Student: The target is a universal stress protein from Chitinophagaceae.

Target sequence: MTNILVPTDFTAYSLMMAEQAMKNGNYEKCNIVLFHAFQPPVSPLDMLGAGHRDPSCELMSEPFRQACKQLKDSHGSRINKIIVRCMTGSTRSVFRNFVEANDIDLIYCPEDYYFKPVHDRSVDPQFLFKKCGVPVLKSGVRKTEPVYEQPFMPSFPMAAQ

Starting binder: MEEELRLLREFAKSFGDDEDYMMSAAAELYVFLVKNAPDEETARKLFKKYLERYVEQNKPPVF

Predicted starting complex, target first:
């Protein structure tokens, strides 16, 4: 079982990256770990206190949850599970521990990756990926889209624009 | 108290979170509860409740 870490902005964009990651290699079956890092709150009480809202809970919209389920269901023979894991921490030392604790085998982060800070404490993961102990795949398969029906793309929440 | 801190540390370790930061946050929470609860037993019960809630609320979504 191959564990592939893919950065997520909690939108369809990151699910497109997860699909590309799964298709990029000859993995018989993989787990997708959708990753987001947060700076710890300035006040530690905000982290554990009553009334504090978990950023991942607030960012996990119902449309995003359904899109995760659809991606999993569409590729059930190749995707074992999709896991959304957030890291509270912003240093490479903490990220190396995250990689080990979650049994990450490789990271998929394309060269044209665009970081969207969806939360005040969101951390650009690209710094964390440097020298993290596992390979970072930067490009998709070399077979470019000769037949891709990518135009169906996106039902991502463009309506808000 | 020691049981709750072990739970939080094991949780932070299993996620790969910043353990030192999380333990510092737990200590601040406990001091806050001791200062504001009617007695020590109540503070301990609330502390356990908040840590267990945090662990439960931060379980990763799986699909």
């Amino acid at each position: 079982m191959t564990n592939i870490l893919v950065p997520t902005d909690f939108t369809a964009y990151s699910l497109m990256m997860a699909e590309q990651a799964m298709k990029n290699g000859n993995y018989e079956k993989c787990n997708i770990v959708l990753f987001h890092a947060f700076q710890p709150p300035v006040s530690p009480l905000d982290m554990l206190g009553a009334g504090h809202r978990d950023p991942s809970c607030e960012l996990m919209s119902e449309p995003f949850r359904q899109a995760c389920k659809q991606l999993k269901d569409s590729h059930g023979s190749r995707i074992n599970k999709i896991i959304v894991r957030c890291m509270t921490g912003s240093t490479r030392s903490v990220f190396r521990n995250f990689v080990e604790a979650n049994d990450i085998d490789l990271i998929y982060c394309p060269e044209d990756y665009y970081f969207k800070p969806v939360h005040d404490r969101s951390v650009d993961p690209q710094f964390l990926f440097k020298k993290c102990g596992v390979p970072v795949l930067k490009s998709g398969v070399r077979k470019t889209e000769p037949v891709y029906e990518q135009p169906f793309m996106p039902s991502f929440p463009m309506a808000a624009q | 108290m020691e049981e709750e801190l072990r739970l939080l540390r094991e949780f932070a370790k299993s996620f790969g979170d910043d353990e030192d930061y999380m333990m510092s946050a737990a200590a601040e929470l406990y001091v806050f509860l001791v200062k504001n609860a009617p007695d020590e037993e109540t503070a301990r019960k609330l502390f356990k409740k908040y840590l267990e809630r945090y662990v439960e609320q931060n379980k990763p979504p799986v699909f």

Tutor: All structures and outcomes here are model predictions, untested by experiment.

Student: The binder's A25, in helix 2, rests against target P44 and L48. Does A25P improve recognition of the target?

Tutor: No, predicted recognition worsens, and no reliable bound structure emerges. Proline lacks a backbone NH and probably distorts this helix. The starting design remains our reference.

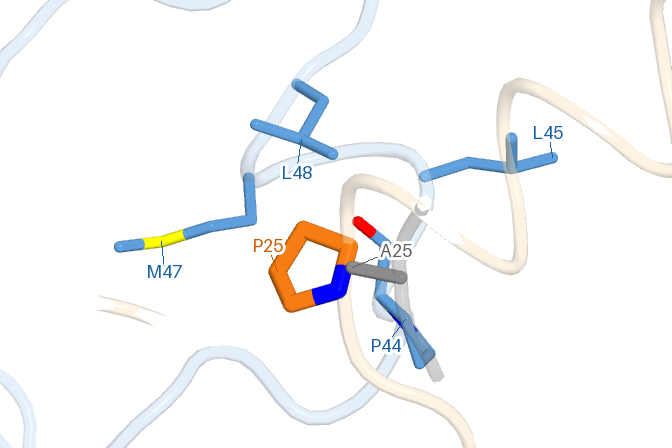
A25P overlaid on the reference pose near target P44 and L48, with the old side chain gray, the new one orange and target residues blue. Each close-up shows one of several predicted models, with close polar atoms joined by dashes; the text counts only contacts that most of the models share.

Student: V62, in the binder's terminal strand, lies against target K81 and I83. How would binding shift with V62F?

Tutor: It would likely weaken. The model cannot place this design confidently; perhaps a rigid ring fits poorly between those side chains.

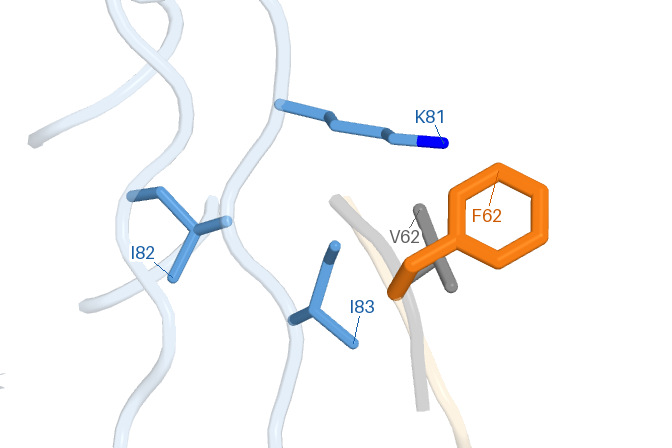
V62F beside target K81, I82 and I83.

Student: In binder helix 1, F15 hydrogen-bonds through its backbone to target N102. Does F15L weaken binding?

Tutor: No, predicted binding looks unaffected. Leucine keeps that bond, so the ring seems dispensable. The reference stays.

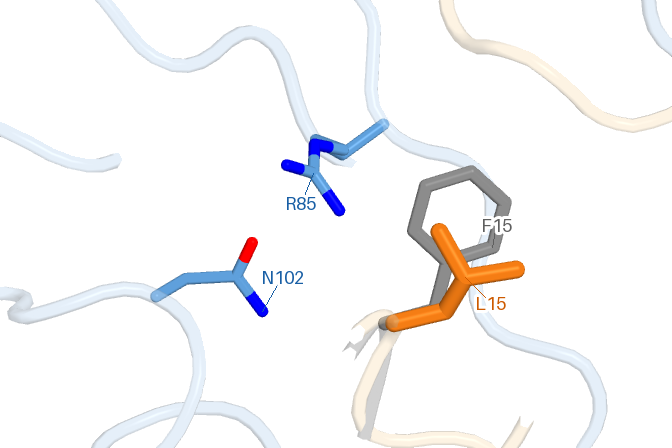
F15L near target R85 and N102.

Student: The binder's A26, in helix 2, only grazes target L48. Could you tell me whether A26V makes a weaker binder?

Tutor: Yes, weaker in the prediction, with no dependable pose. Valine is bulkier and less suited to helices, so it may disturb the binder's own packing.

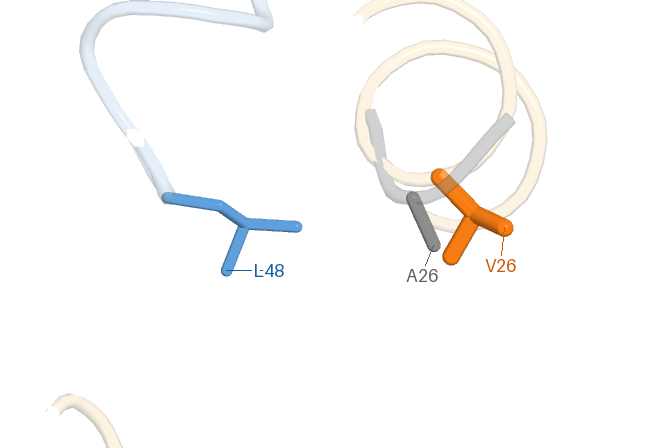
A26V overlaid on the reference pose near target L48.

Student: F63 ends the binder's strand, touching target M60, R65, C68, K69 and I82 and pairing backbones with I82. Does F63E improve recognition?

Tutor: No, computed recognition worsens, and the placement becomes uncertain. Despite the basic residues nearby, this pocket seems to want nonpolar bulk more than a negative charge.

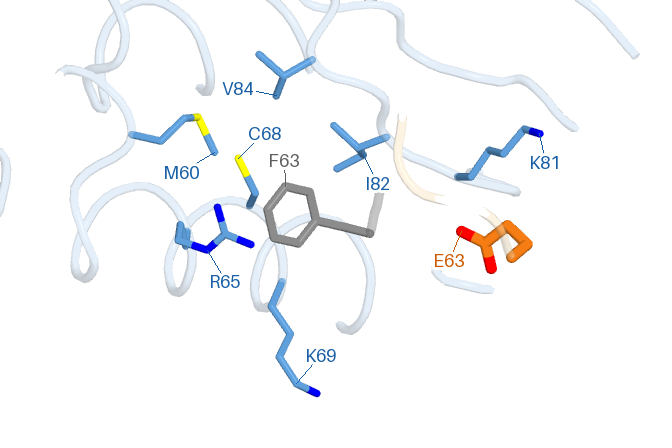
F63E overlaid on the reference pose among target M60, R65, C68, K69 and I82.

Student: E28, in binder helix 2, leans on target P44. What would E28L do to binding?

Tutor: It would probably not shift. Leucine reaches target L45 as well as P44, while binder D17 loses its packing against target T88. The extra nonpolar contact brings no net gain, so the reference stands.

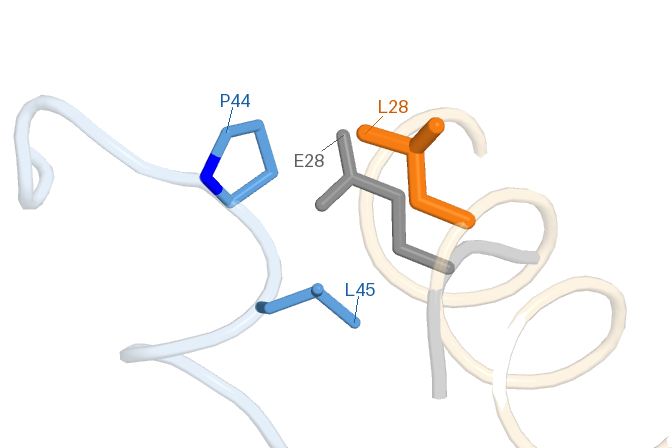
E28L beside target P44 and L45.

Student: Back to binder F63, in its pocket by target C68 and I82. Does F63I weaken binding?

Tutor: Yes, it is predicted to, and no convincing complex forms. Hydrophobicity alone seems insufficient; the pocket probably needs the ring's size and flat shape.

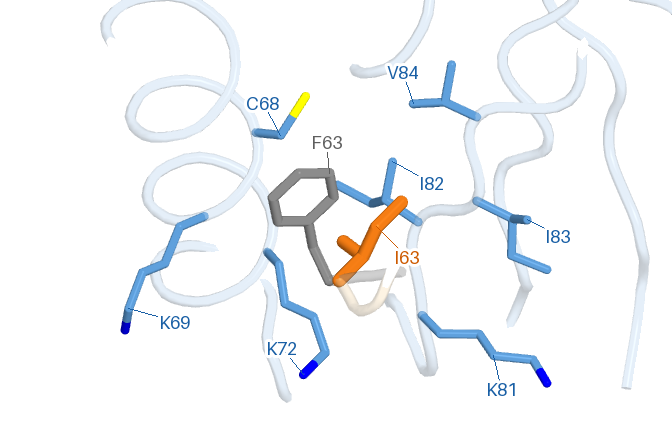
F63I overlaid on the reference pose near target C68, K69 and I82.

Student: Binder F15 offers only that backbone bond to target N102. I wonder whether F15I makes a weaker binder.

Tutor: Not weaker; predicted to be far stronger, in fact. Isoleucine keeps the bond and settles against target R85, while binder R53 gains a hydrogen bond to the backbone of target H52. Since leucine makes no difference, branching close to the backbone may be what fits. This design becomes the reference.

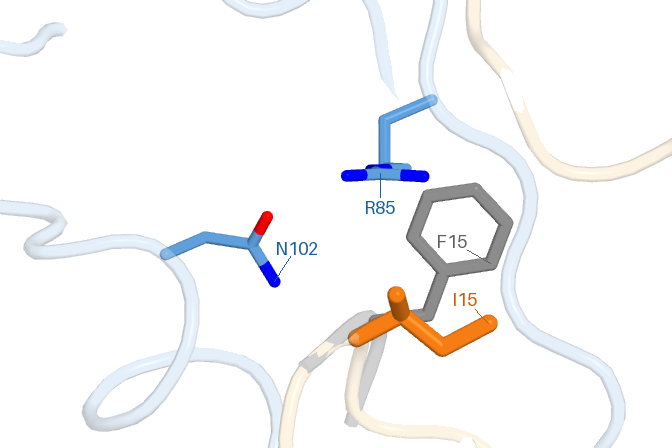
F15I near target R85 and N102.

Student: With binder I15 now touching target R85 and N102, does I15M improve recognition?

Tutor: No, modelled recognition worsens. Methionine keeps both contacts and binder N58 now touches target D54, but binder R53 loses its bonds to the backbones of target G49 and H52. Reaching R85 is apparently not enough, and isoleucine's stiffer shape may hold the binder better. I15 stays.

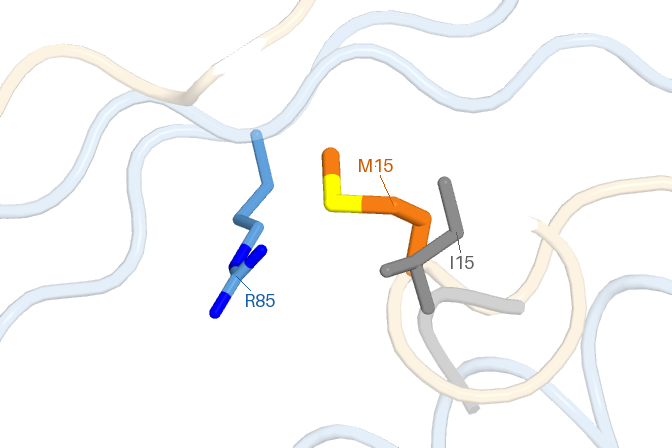
I15M beside target R85.

Student: Binder F63 still fills the pocket by target M60 and C68. How would binding shift with F63I in this reference?

Tutor: It would likely weaken sharply, again without a trustworthy pose. The gain at position 15 does not appear to make up for losing the ring.

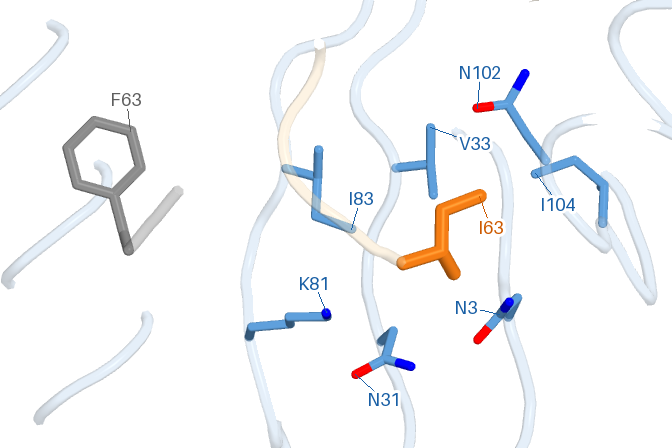
F63I overlaid on the reference pose, with target K81, I83 and N102 among the residues drawn.

Student: The binder's R53, in helix 3, hydrogen-bonds to the backbones of target G49, A50 and H52. Does R53F weaken binding?

Tutor: Yes, greatly, according to the model, which finds no secure placement. Phenylalanine's side chain cannot donate hydrogen bonds to that loop, which may explain the loss.

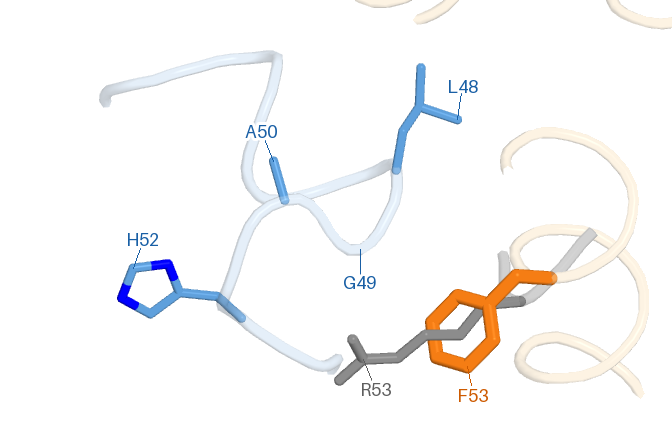
R53F near target L48, G49, A50 and H52.

Student: D18, in a binder loop, pairs backbones with target T88 and touches V94. Would you say D18K makes a weaker binder?

Tutor: Yes, a much weaker one is predicted, with its position unresolved. Lysine could make the same backbone bond, so the contacts alone don't explain this. Aspartate may help shape the loop leading into helix 2.

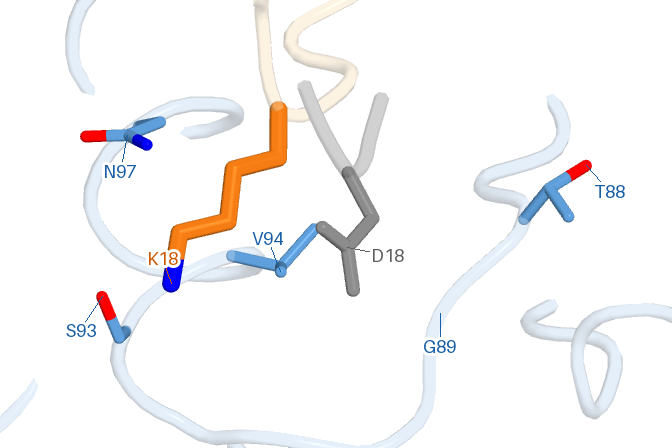
D18K near target T88, V94 and N97.

Student: Take binder V62 again, against target K81 and I83. Does V62S improve recognition?

Tutor: No, recognition is expected to worsen. Serine only brushes target K81, I82 and I83, and is probably too small and polar to cover that surface.

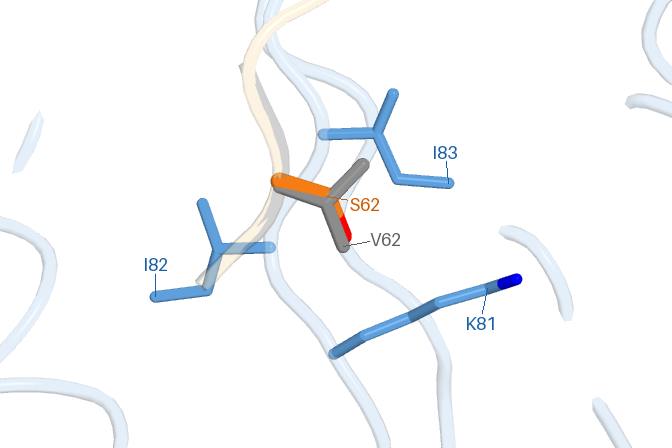
V62S beside target K81, I82 and I83.

Student: P61, in the binder's strand, touches target M60 and V84 and pairs backbones with V84. How would binding respond to P61V?

Tutor: It would probably strengthen. Valine keeps the M60 contact and the backbone pairing, though packing on V84 goes. Elsewhere, binder R53 trades its backbone partner, target H52, for L48, and binder P60 leaves target I83. The contacts don't explain the gain, but valine generally suits strands better than proline. The reference now carries F15I/P61V.

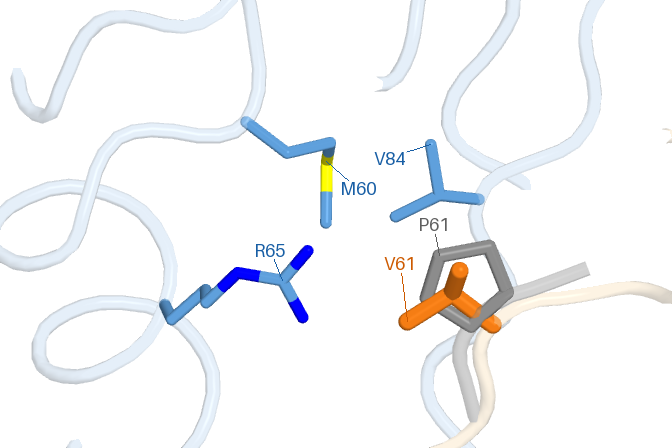
P61V near target M60, R65 and V84.

Student: F32, in binder helix 2, sits against target L45. Does F32K weaken binding?

Tutor: No, computed binding looks unaffected. Lysine still touches L45, presumably through its carbon chain, although binder R53 loses its bond to target L48. We keep F32.

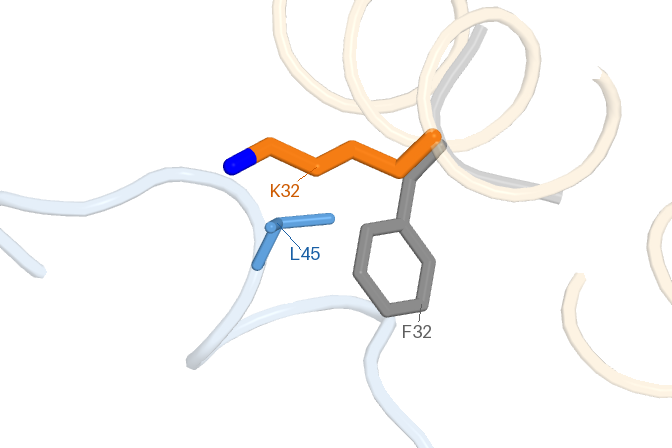
F32K beside target L45.

Student: For binder V62, still against target K81 and I83, might V62M make a weaker binder?

Tutor: Not weaker, just equivalent in the prediction. Methionine holds I83 but lets go of K81. A flexible nonpolar chain seems acceptable where a ring or serine is not. The reference is unchanged.

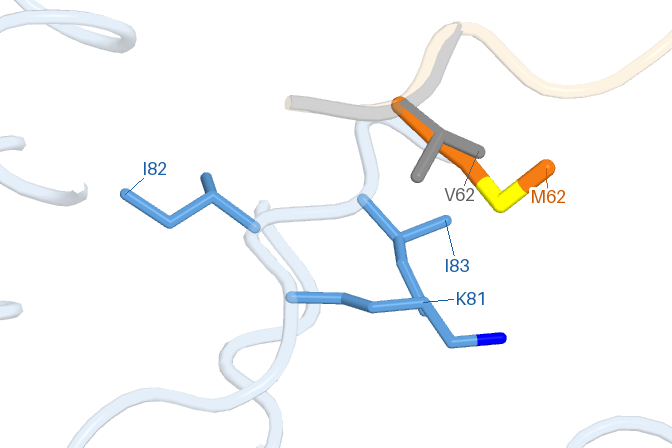
V62M beside target K81, I82 and I83.

Student: N58, in binder helix 3, hardly reaches target R85. Does N58K improve recognition?

Tutor: Yes, predicted recognition improves. Lysine forms a salt bridge with target D54 and hydrogen-bonds to target T88 and the backbone of C86, while its own backbone bonds to target R85. Binder Q57 also gains bonds to the backbones of target H52 and D54, though binder R53 loses the one to L48. A long, positive side chain probably suits this cluster of oxygen atoms. N58K joins the reference.

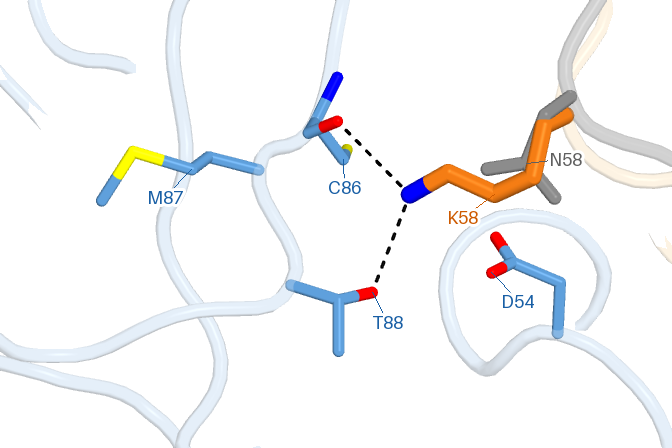
N58K near target D54, C86, M87 and T88.

Student: Binder R53 now lies against target A50 and bonds to its backbone. How would binding shift with R53Y?

Tutor: It would probably not shift, so arginine stays. Tyrosine merely skims the target's H52 and R53. The contrast with R53F could reflect tyrosine's hydroxyl, or the new support from binder V61, Q57 and K58; these designs cannot separate the two.

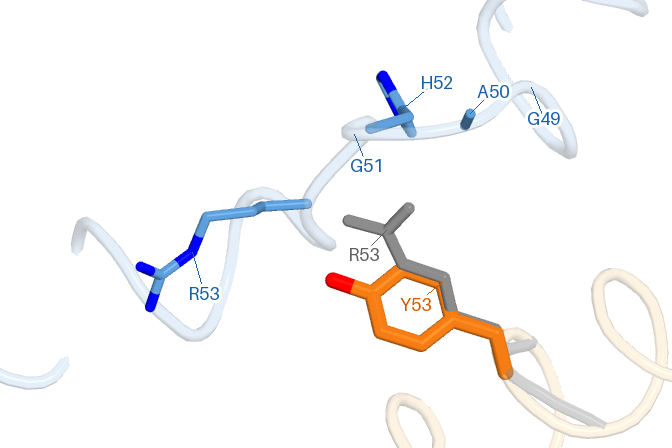
R53Y near target A50, H52 and R53.

Student: Which design is best overall?

Tutor: The one carrying F15I/N58K/P61V, predicted to bind far better than the start, with a confidently modelled interface.

Final binder: MEEELRLLREFAKSIGDDEDYMMSAAAELYVFLVKNAPDEETARKLFKKYLERYVEQKKPVVF

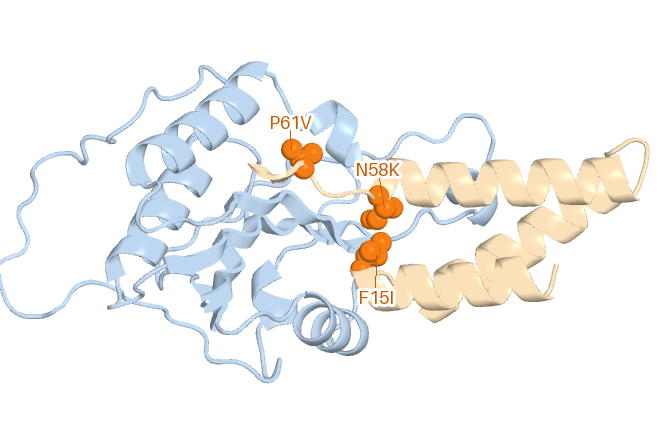
The final complex, with the target pale blue, the binder pale orange and the side chains that differ from the start as orange spheres.

Student: What does this target want from a binder?

Tutor: The predictions favor a short strand paired with target I82 and V84, with valine at binder position 61, valine or methionine at 62, and phenylalanine at 63 filling the pocket by target M60 and C68. They also favor isoleucine at binder 15 against target R85, aspartate at 18 beside target T88, and lysine at 58 reaching target D54.

Binder Y21, M22, L29, L51 and Y54 cover the target's nonpolar stretch from P40 to L48, though no design varies them. Nearby, binder positions 25 and 26 do better as alanine, while 28 and 32 tolerate the changes tried. Arginine is a sound choice at 53, although the final design accepts tyrosine.

In the binder, the predictions argue against proline at 25, valine at 26, methionine in place of I15, lysine at 18, phenylalanine at 53 or 62, serine at 62, and giving up the ring at 63.